A minibinder against Aureimonas aspartyl-tRNA synthetase

A tryptophan on a beta strand is the landmark of this site on Aureimonas aspartyl-tRNA synthetase, with hydrophobic neighbors beside it and two aspartates nearby. The binder is a 64-residue minibinder. All structures and binding outcomes here are computed, not measured.

Target sequence: MSDGGEVPAGVHKALMFPSVSLRRSLLSALALLTLASHAEAQTPAAAATRPESAMPAAAEEGQDPDMSRKLPLPRFVSLKSARVNLRVGPGKDYAVSWLFTKPGLPVEIIQEYDLWRRIRDADGTEGWVYHSLLSGERTALAAPWLKSKKGALVTVHRSAAADSSVVAEMEPGVVAKVRECSFSWCEVEAGGRRGFVSQNEMWGVYPDERF

Starting binder: QNDEGLPPDEREDGAFEREQLREADQLELVPAELVEYIIRLYDEDVDPDGVVIIRTLPDKLPVR

Folding the sequences together gives this model.
């Protein structure tokens, strides 16, 4: 179901409440999940291990005259902040269509223009983000395609085997730091727990990606 | 370096990031989605039978 981004203008007006101005100010403060410690704002060595050498054919797709570009497209990155404006175009004068509220959220950069990055999220929503709001730290979402399935959970296993014991369960859409991936498993950290998740149960890692 | 791997321009990046946050504080968000976000923000984690269940919030909120 991909029509979540289409909201009629009448719906916006019909949902306005008389106390919106006061509530808006308080809610913006509450939406500040400013615990930067979740994302670990450090630039770990994992960012230097991006699979640039593992993506030889992808570099031919886009013609990009910017000779200073050093990183492959597409590539996964993550949000640095709990408040990131997603704009309809590459510039500060373009309207904001979404407010991202989840620090460390994985997004895929699909295009670059000057200091702006066109990104795509797990819902297929696209837009433009200023480059400094993105981090090379790798994260992934637990099975975001299961968000509409009540009770669905993604298991964090003690080892990289489906029959190994349970360390924790993740609700669909939980952000996990990705420490390492190989052989269809990724070692992750979420909610203070470390363990292994099958690569096909996550969004934020390319097929057969190793790091 | 910038966490994306590009050299930062700390003067302009910092100024823009502060302005972006001020703009975000003034966005007119869709009320129904904002109410749902707040309800989930106050939900408690559940740890039945010693198994930790890690919960999450919506990724993003639509602007009007």
């Amino acid at each position: 179901m991909s029509d979540g981004g289409e909201v009629p203008a009448g719906v916006h007006k019909a949902l306005m409440f008389p106390s919106v101005s006061l509530r808006r100010s308080l809610l913006s403060a509450l939406a500040l999940l400013t615990l930067a410690s979740h994302a670990e704002a450090q630039t770990p060595a994992a960012a230097a291990t991006r699979p640039e050498s593992a993506m030889p054919a992808a570099a031919e797709e886009g013609q990009d005259p910017d000779m200073s570009r050093k990183l492959p497209l597409p590539r996964f990155v993550s949000l640095k902040s709990a408040r990131v404006n997603l704009r309809v175009g590459p510039g500060k004068d373009y309207a904001v269509s979404w407010l991202f509220t989840k620090p460390g959220l994985p997004v895929e950069i699909i295009q670059e223009y000057d200091l702006w990055r066109r990104i795509r999220d797990a819902d297929g929503t696209e837009g433009w983000v200023y480059h400094s709001l993105l981090s090379g730290e790798r994260t992934a979402l637990a099975a975001p395609w299961l968000k509409s399935k009540k009770g669905a959970l993604v298991t964090v296993h003690r080892s990289a085997a489906a029959d190994s014991s349970v360390v924790a369960e993740m609700e669909p859409g939980v952000v996990a730091k990705v420490r390492e991936c190989s052989f269809s498993w990724c070692e992750v950290e979420a909610g203070g727990r470390r363990g292994f998740v099958s690569q096909n149960e996550m969004w934020g890692v390319y097929p057969d990606e190793r790091f | 370096q910038n966490d994306e791997g590009l050299p930062p321009d700390e003067r302009e990046d910092g100024a823009f990031e502060r302005e972006q946050l001020r703009e975000a504080d003034q966005l007119e968000l869709v009320p129904a989605e904002l109410v749902e976000y707040i309800i989930r923000l106050y939900d408690e984690d559940v740890d039945p039978d010693g198994v930790v269940i890690i919960r999450t919030l919506p990724d993003k909120l639509p602007v009007r």

That tryptophan is the target's W98. The binder's tail, D59 to V63, runs alongside it, while the binder's helix lies against the target's Y130, S132 and R83. Each candidate adds two mutations to the incumbent, the best design so far.

The first candidate is I53M with P62I. Once these are made, the binder is predicted to grip far more loosely than the incumbent. Its I53, in the second strand, had rested on the target's L153, and P62 on the target's W98. No reliable pose emerges, so neither hydrophobic swap can be singled out.

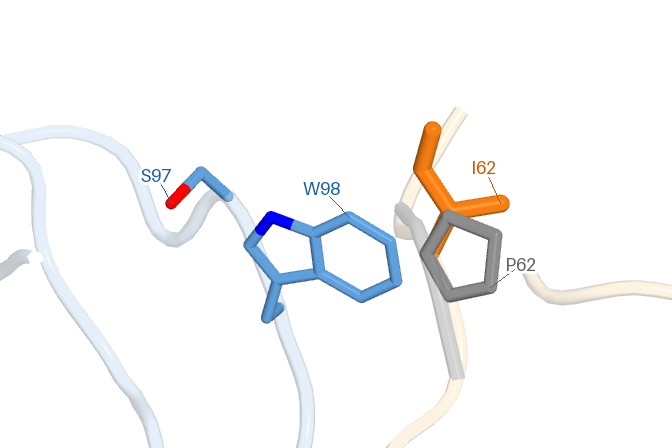
P62I beside the target's S97 and W98, with the old side chain gray, the new one orange and target residues blue. The close-ups each come from a single predicted structure, whose polar contacts are dashed; some don't hold up in repeat predictions, and the text doesn't count them.

The way I see it, E17W with E23Q is a predicted loss for binding. In the binder's helix, E17 had hydrogen bonded to the target's S132 and touched L133, while E23 paired with the target's R87. Neither replacement holds a contact, and the binder docks differently. Losing both carboxylates plausibly loosens the helix.

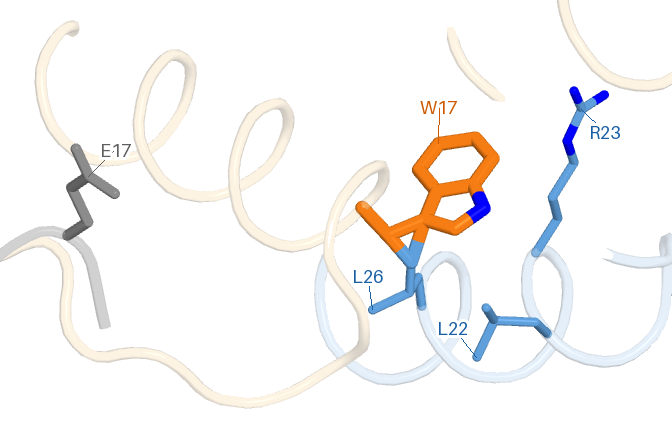
E17W with the target's L22, R23 and L26, the old binder overlaid on the new pose.

Carrying D9R and L34P, the binder is expected to attach much more firmly. Neither position had a steady contact. Now the binder's R9, in the helix, lies against the target's L115, while P34 remains a loop residue without a partner. The pose shifts, moving the binder's Y37 from the target's T101 onto P172, G173 and V174, at the cost of a salt bridge to the target's E171 and a backbone bond to E169. Proline may stiffen the loop, but the credit is shared. Both mutations carry forward.

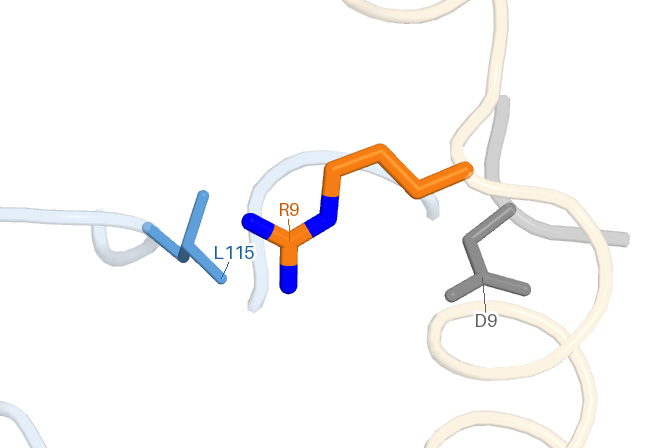
D9R next to the target's L115.

The modelled effect of Y42S with I53P is neutral. In the binder's first strand, Y42 had covered the target's V166 through E169 and hydrogen bonded to E169. Serine retains only the V166 and V167 contacts, including the backbone bond to V167, which may be what counts. Position 53 is now off the interface with either residue. The incumbent stays.

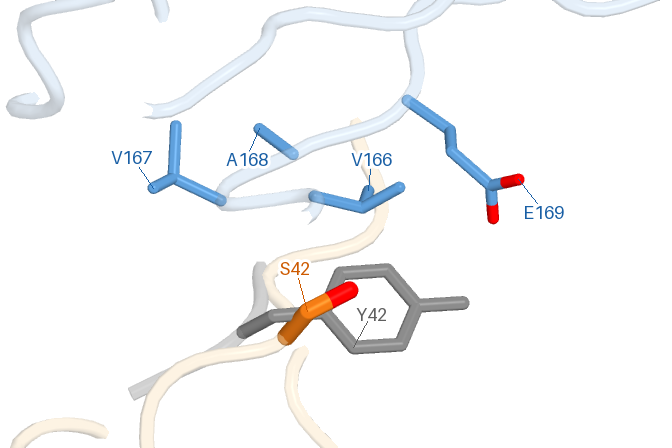
Y42S alongside the target's V166, V167, A168 and E169.

For E19L with D49E, the computed call is strongly unfavorable. The binder's helix residue E19 had a salt bridge to the target's K92, and its loop residue D49 had no partner. Leucine cannot form that bridge, but with no dependable pose, the cause stays open.

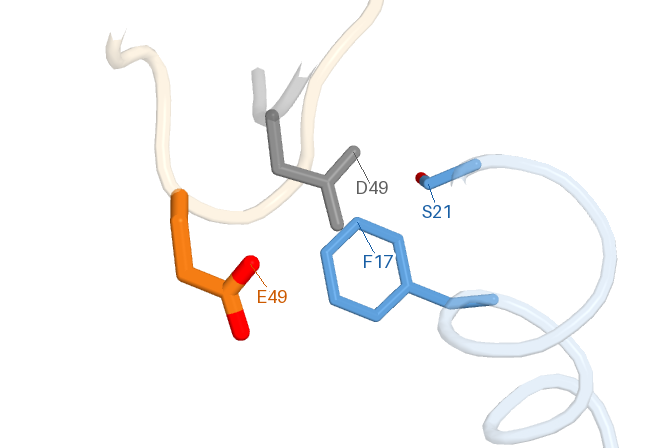
D49E with the target's F17 and S21, the variant overlaid on the earlier pose.

With D25N and L29G in place, the predicted grip is far looser. The salt bridge from the binder's helix residue D25 to the target's R83 becomes a hydrogen bond, and glycine in the following loop gives up L29's contact with the target's L99. The pose shifts, and the binder's Y37 leaves the target's P172 and G173. Weaker charge pairing and lost hydrophobic cover could both contribute.

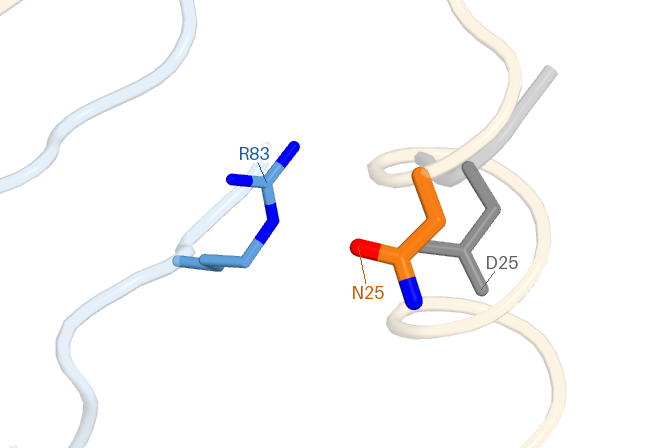
D25N facing the target's R83.

I read R9M with L27I as a large predicted loss. The binder's R9 had touched the target's L115, and its loop residue L27 had covered the target's V96 and L99. Lost charge or isoleucine's branching near the backbone might matter, but there is no trustworthy pose to check.

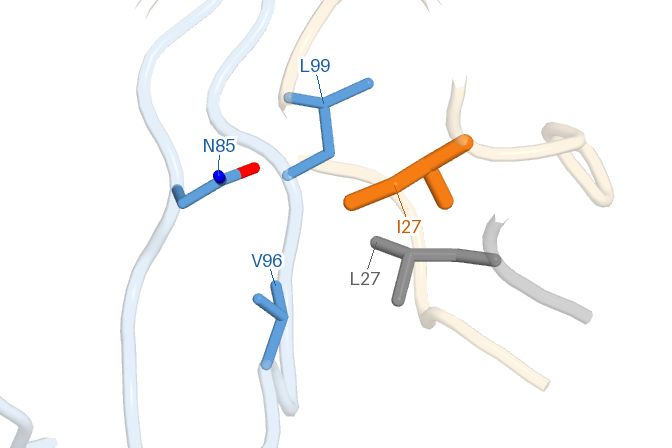
L27I among the target's N85, V96 and L99.

Given L29M and D59E, the binder should attach much less firmly, by the prediction. Its M29 still reaches the target's L99, though its L27 no longer does. In the tail, E59 keeps the backbone bonds to the target's T101 but trades D59's salt bridge with K102 for one with K147, and comes close to the target's negative D123. Even conservative changes seem able to upset a close fit.

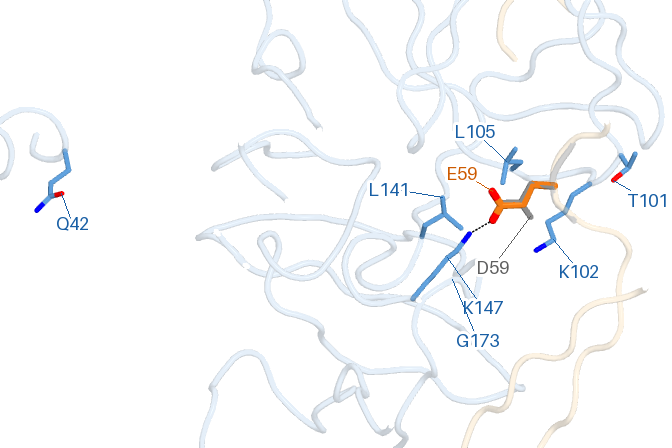
D59E with target residues including T101, K102, L105 and K147.

The computed effect of L57F with K60L is severely detrimental, and no convincing pose remains. The binder's loop residue L57 had leaned on the target's T101. Its strand residue K60 had laid its carbon chain over the target's W98, F100 and T125 while its amine paired with D121 and D123. Leucine can do only the first job, making it my suspect.

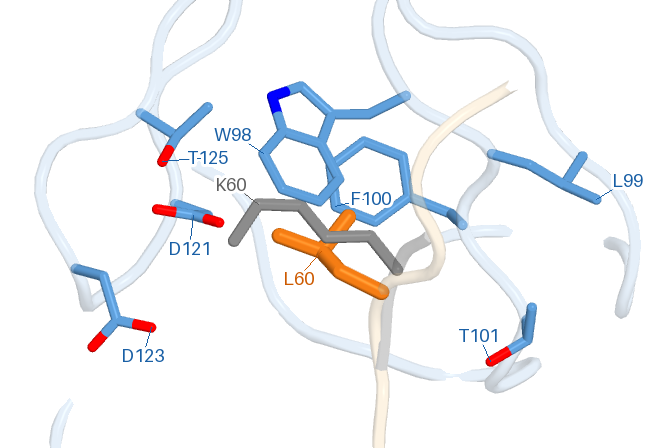
K60L among target residues including W98, F100, D121 and D123.

On D3K with L57K, the predicted verdict is neutral. Near the binder's N terminus, D3 had salt bridges to the target's R75 and R117 and packed nearby, though close to the negative E112. K3 contacts nothing and the pose shifts, so those bridges look dispensable. The binder's K57 touches the target's T101 as leucine did. The incumbent is kept.

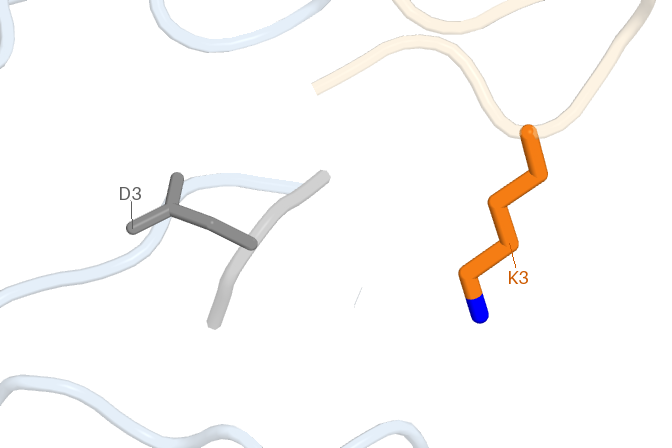
D3K, with the old binder overlaid on the new pose and no target residue close enough to draw.

Once A24V and L61D are made, the modelled hold is far weaker, with no settled pose. The binder's helix residue A24 had only grazed the target's R83, N85 and L99. Its L61 had paired backbones with the target's L99 and rested on T101. Aspartate is a poor strand former and may disrupt that pairing, though valine could also crowd the helix contact.

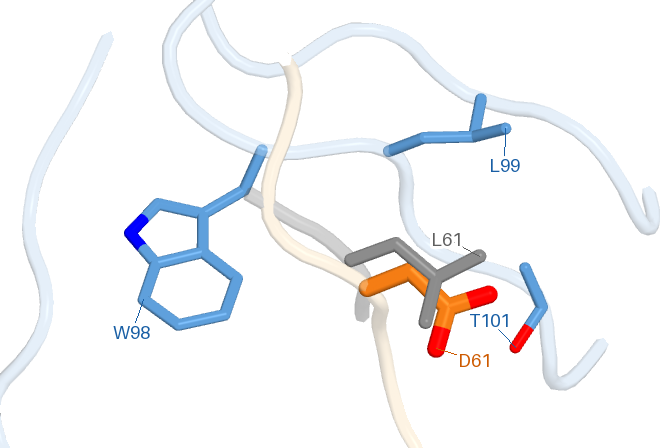
L61D beside the target's W98, L99 and T101.

To my eye, L6F with E17K is a major predicted loss. The binder's loop residue L6 had no steady contact, while E17 engaged the target's S132 and L133. The pose is too uncertain to read. Still, both replacements of E17 appear in losing pairs, suggesting that its hydrogen bond is useful.

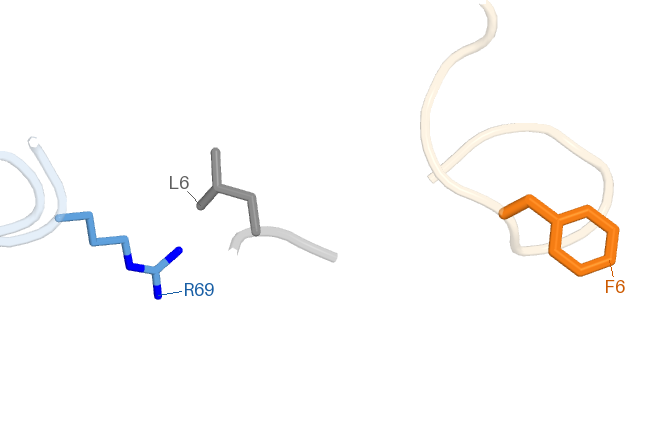
L6F with the target's R69, the variant overlaid on the earlier pose.

Carrying I38R and V51R, the binder is predicted to attach far less firmly. Its I38, in the first strand, had packed against the target's E171 and bonded to it through the backbone, and R38 does neither. The previously unengaged position 51 gains a salt bridge to the target's E169, while the binder's R9 leaves the target's L115. One new ion pair apparently cannot make up for lost strand pairing.

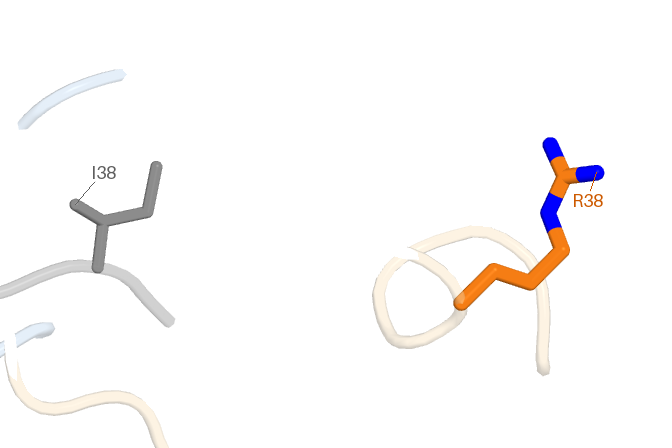
I38R, with the old binder overlaid on the new pose and no target residue in drawing range.

The expected effect of N2K with L27M is strongly detrimental. The binder's N2 had hydrogen bonded to the target's H131, and L27 had covered the target's V96 and L99. No credible pose results. With isoleucine also in a losing pair, leucine's shape may matter at position 27, though neither change is isolated.

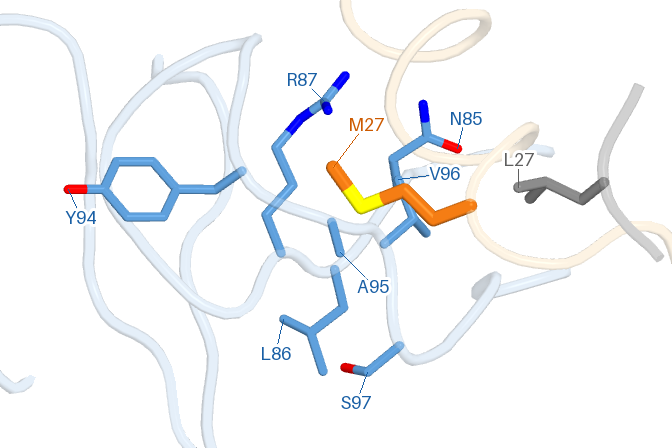
L27M near target residues including N85, R87, V96 and S97.

For G14R with I38T, the computed call is favorable. The binder's position 14 has no steady contact either way, but replacing glycine may stabilize the helix. T38 loses the packing on the target's E171 yet keeps the backbone bonds, perhaps because threonine, like isoleucine, is beta-branched and suits a strand. The pose shifts, and the binder's Y42 gains a backbone hydrogen bond to the target's R193. Both mutations join the incumbent.

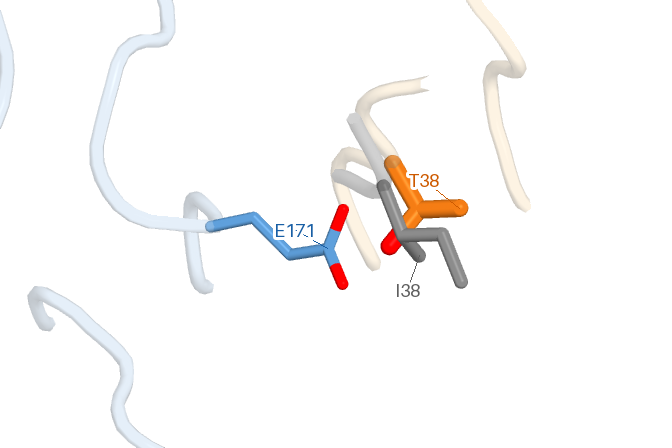
I38T against the target's E171.

With E19W and P62L made, the binder is predicted to grip about as tightly as the incumbent. Its E19 now only brushes the target's K92, whereas W19 packs on K92 and R87. The binder's L62 rests on the target's W98 as proline did. The pose shifts and the helix adds contacts with the target's N85 and L133, but the contacts don't explain why no gain follows. Neither mutation is kept.

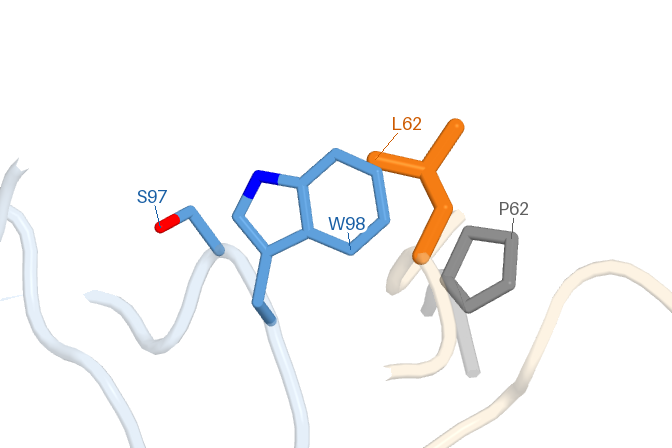
P62L beside the target's S97 and W98.

The best design overall carries D9R, G14R, L34P and I38T. It is predicted to bind far better than the start, with a confidently modelled interface, although R9's contact with the target's L115 does not persist.

Final binder: QNDEGLPPREREDRAFEREQLREADQLELVPAEPVEYTIRLYDEDVDPDGVVIIRTLPDKLPVR

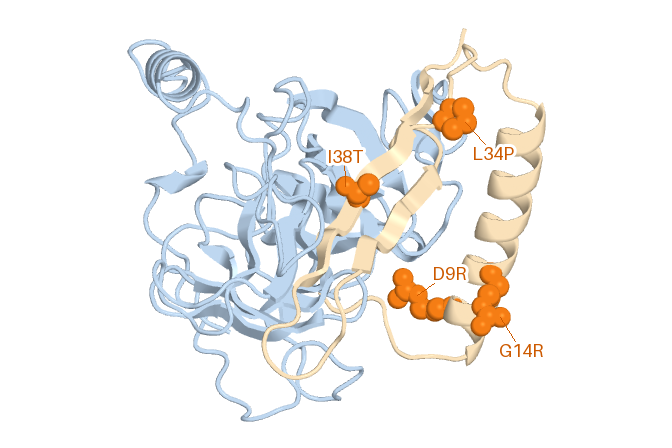
The final complex, with the target pale blue, the binder pale orange and the changed side chains as orange spheres.

The predictions favor a binder that pairs backbones with two target stretches, S97 to T101 and V167 to E171. For the first, they favor the binder's D59 against the target's K102, K60 spanning W98 and the two aspartates, and hydrophobic residues at 61 and 63. For the second, they favor a beta-branched residue at binder position 38, with Y37 over the target's P172 to V174.

Elsewhere, the favored designs keep leucines at 27 and 29 over the target's L99, and acids at 17, 23 and 25 facing the target's S132, R87 and R83. Binder positions 3, 19, 42, 53, 57 and 62 tolerate some substitutions. Since every mutation comes paired, these preferences are inferences, but the predictions argue against removing K60's charge, putting aspartate at 61, or trading backbone pairing for a new salt bridge.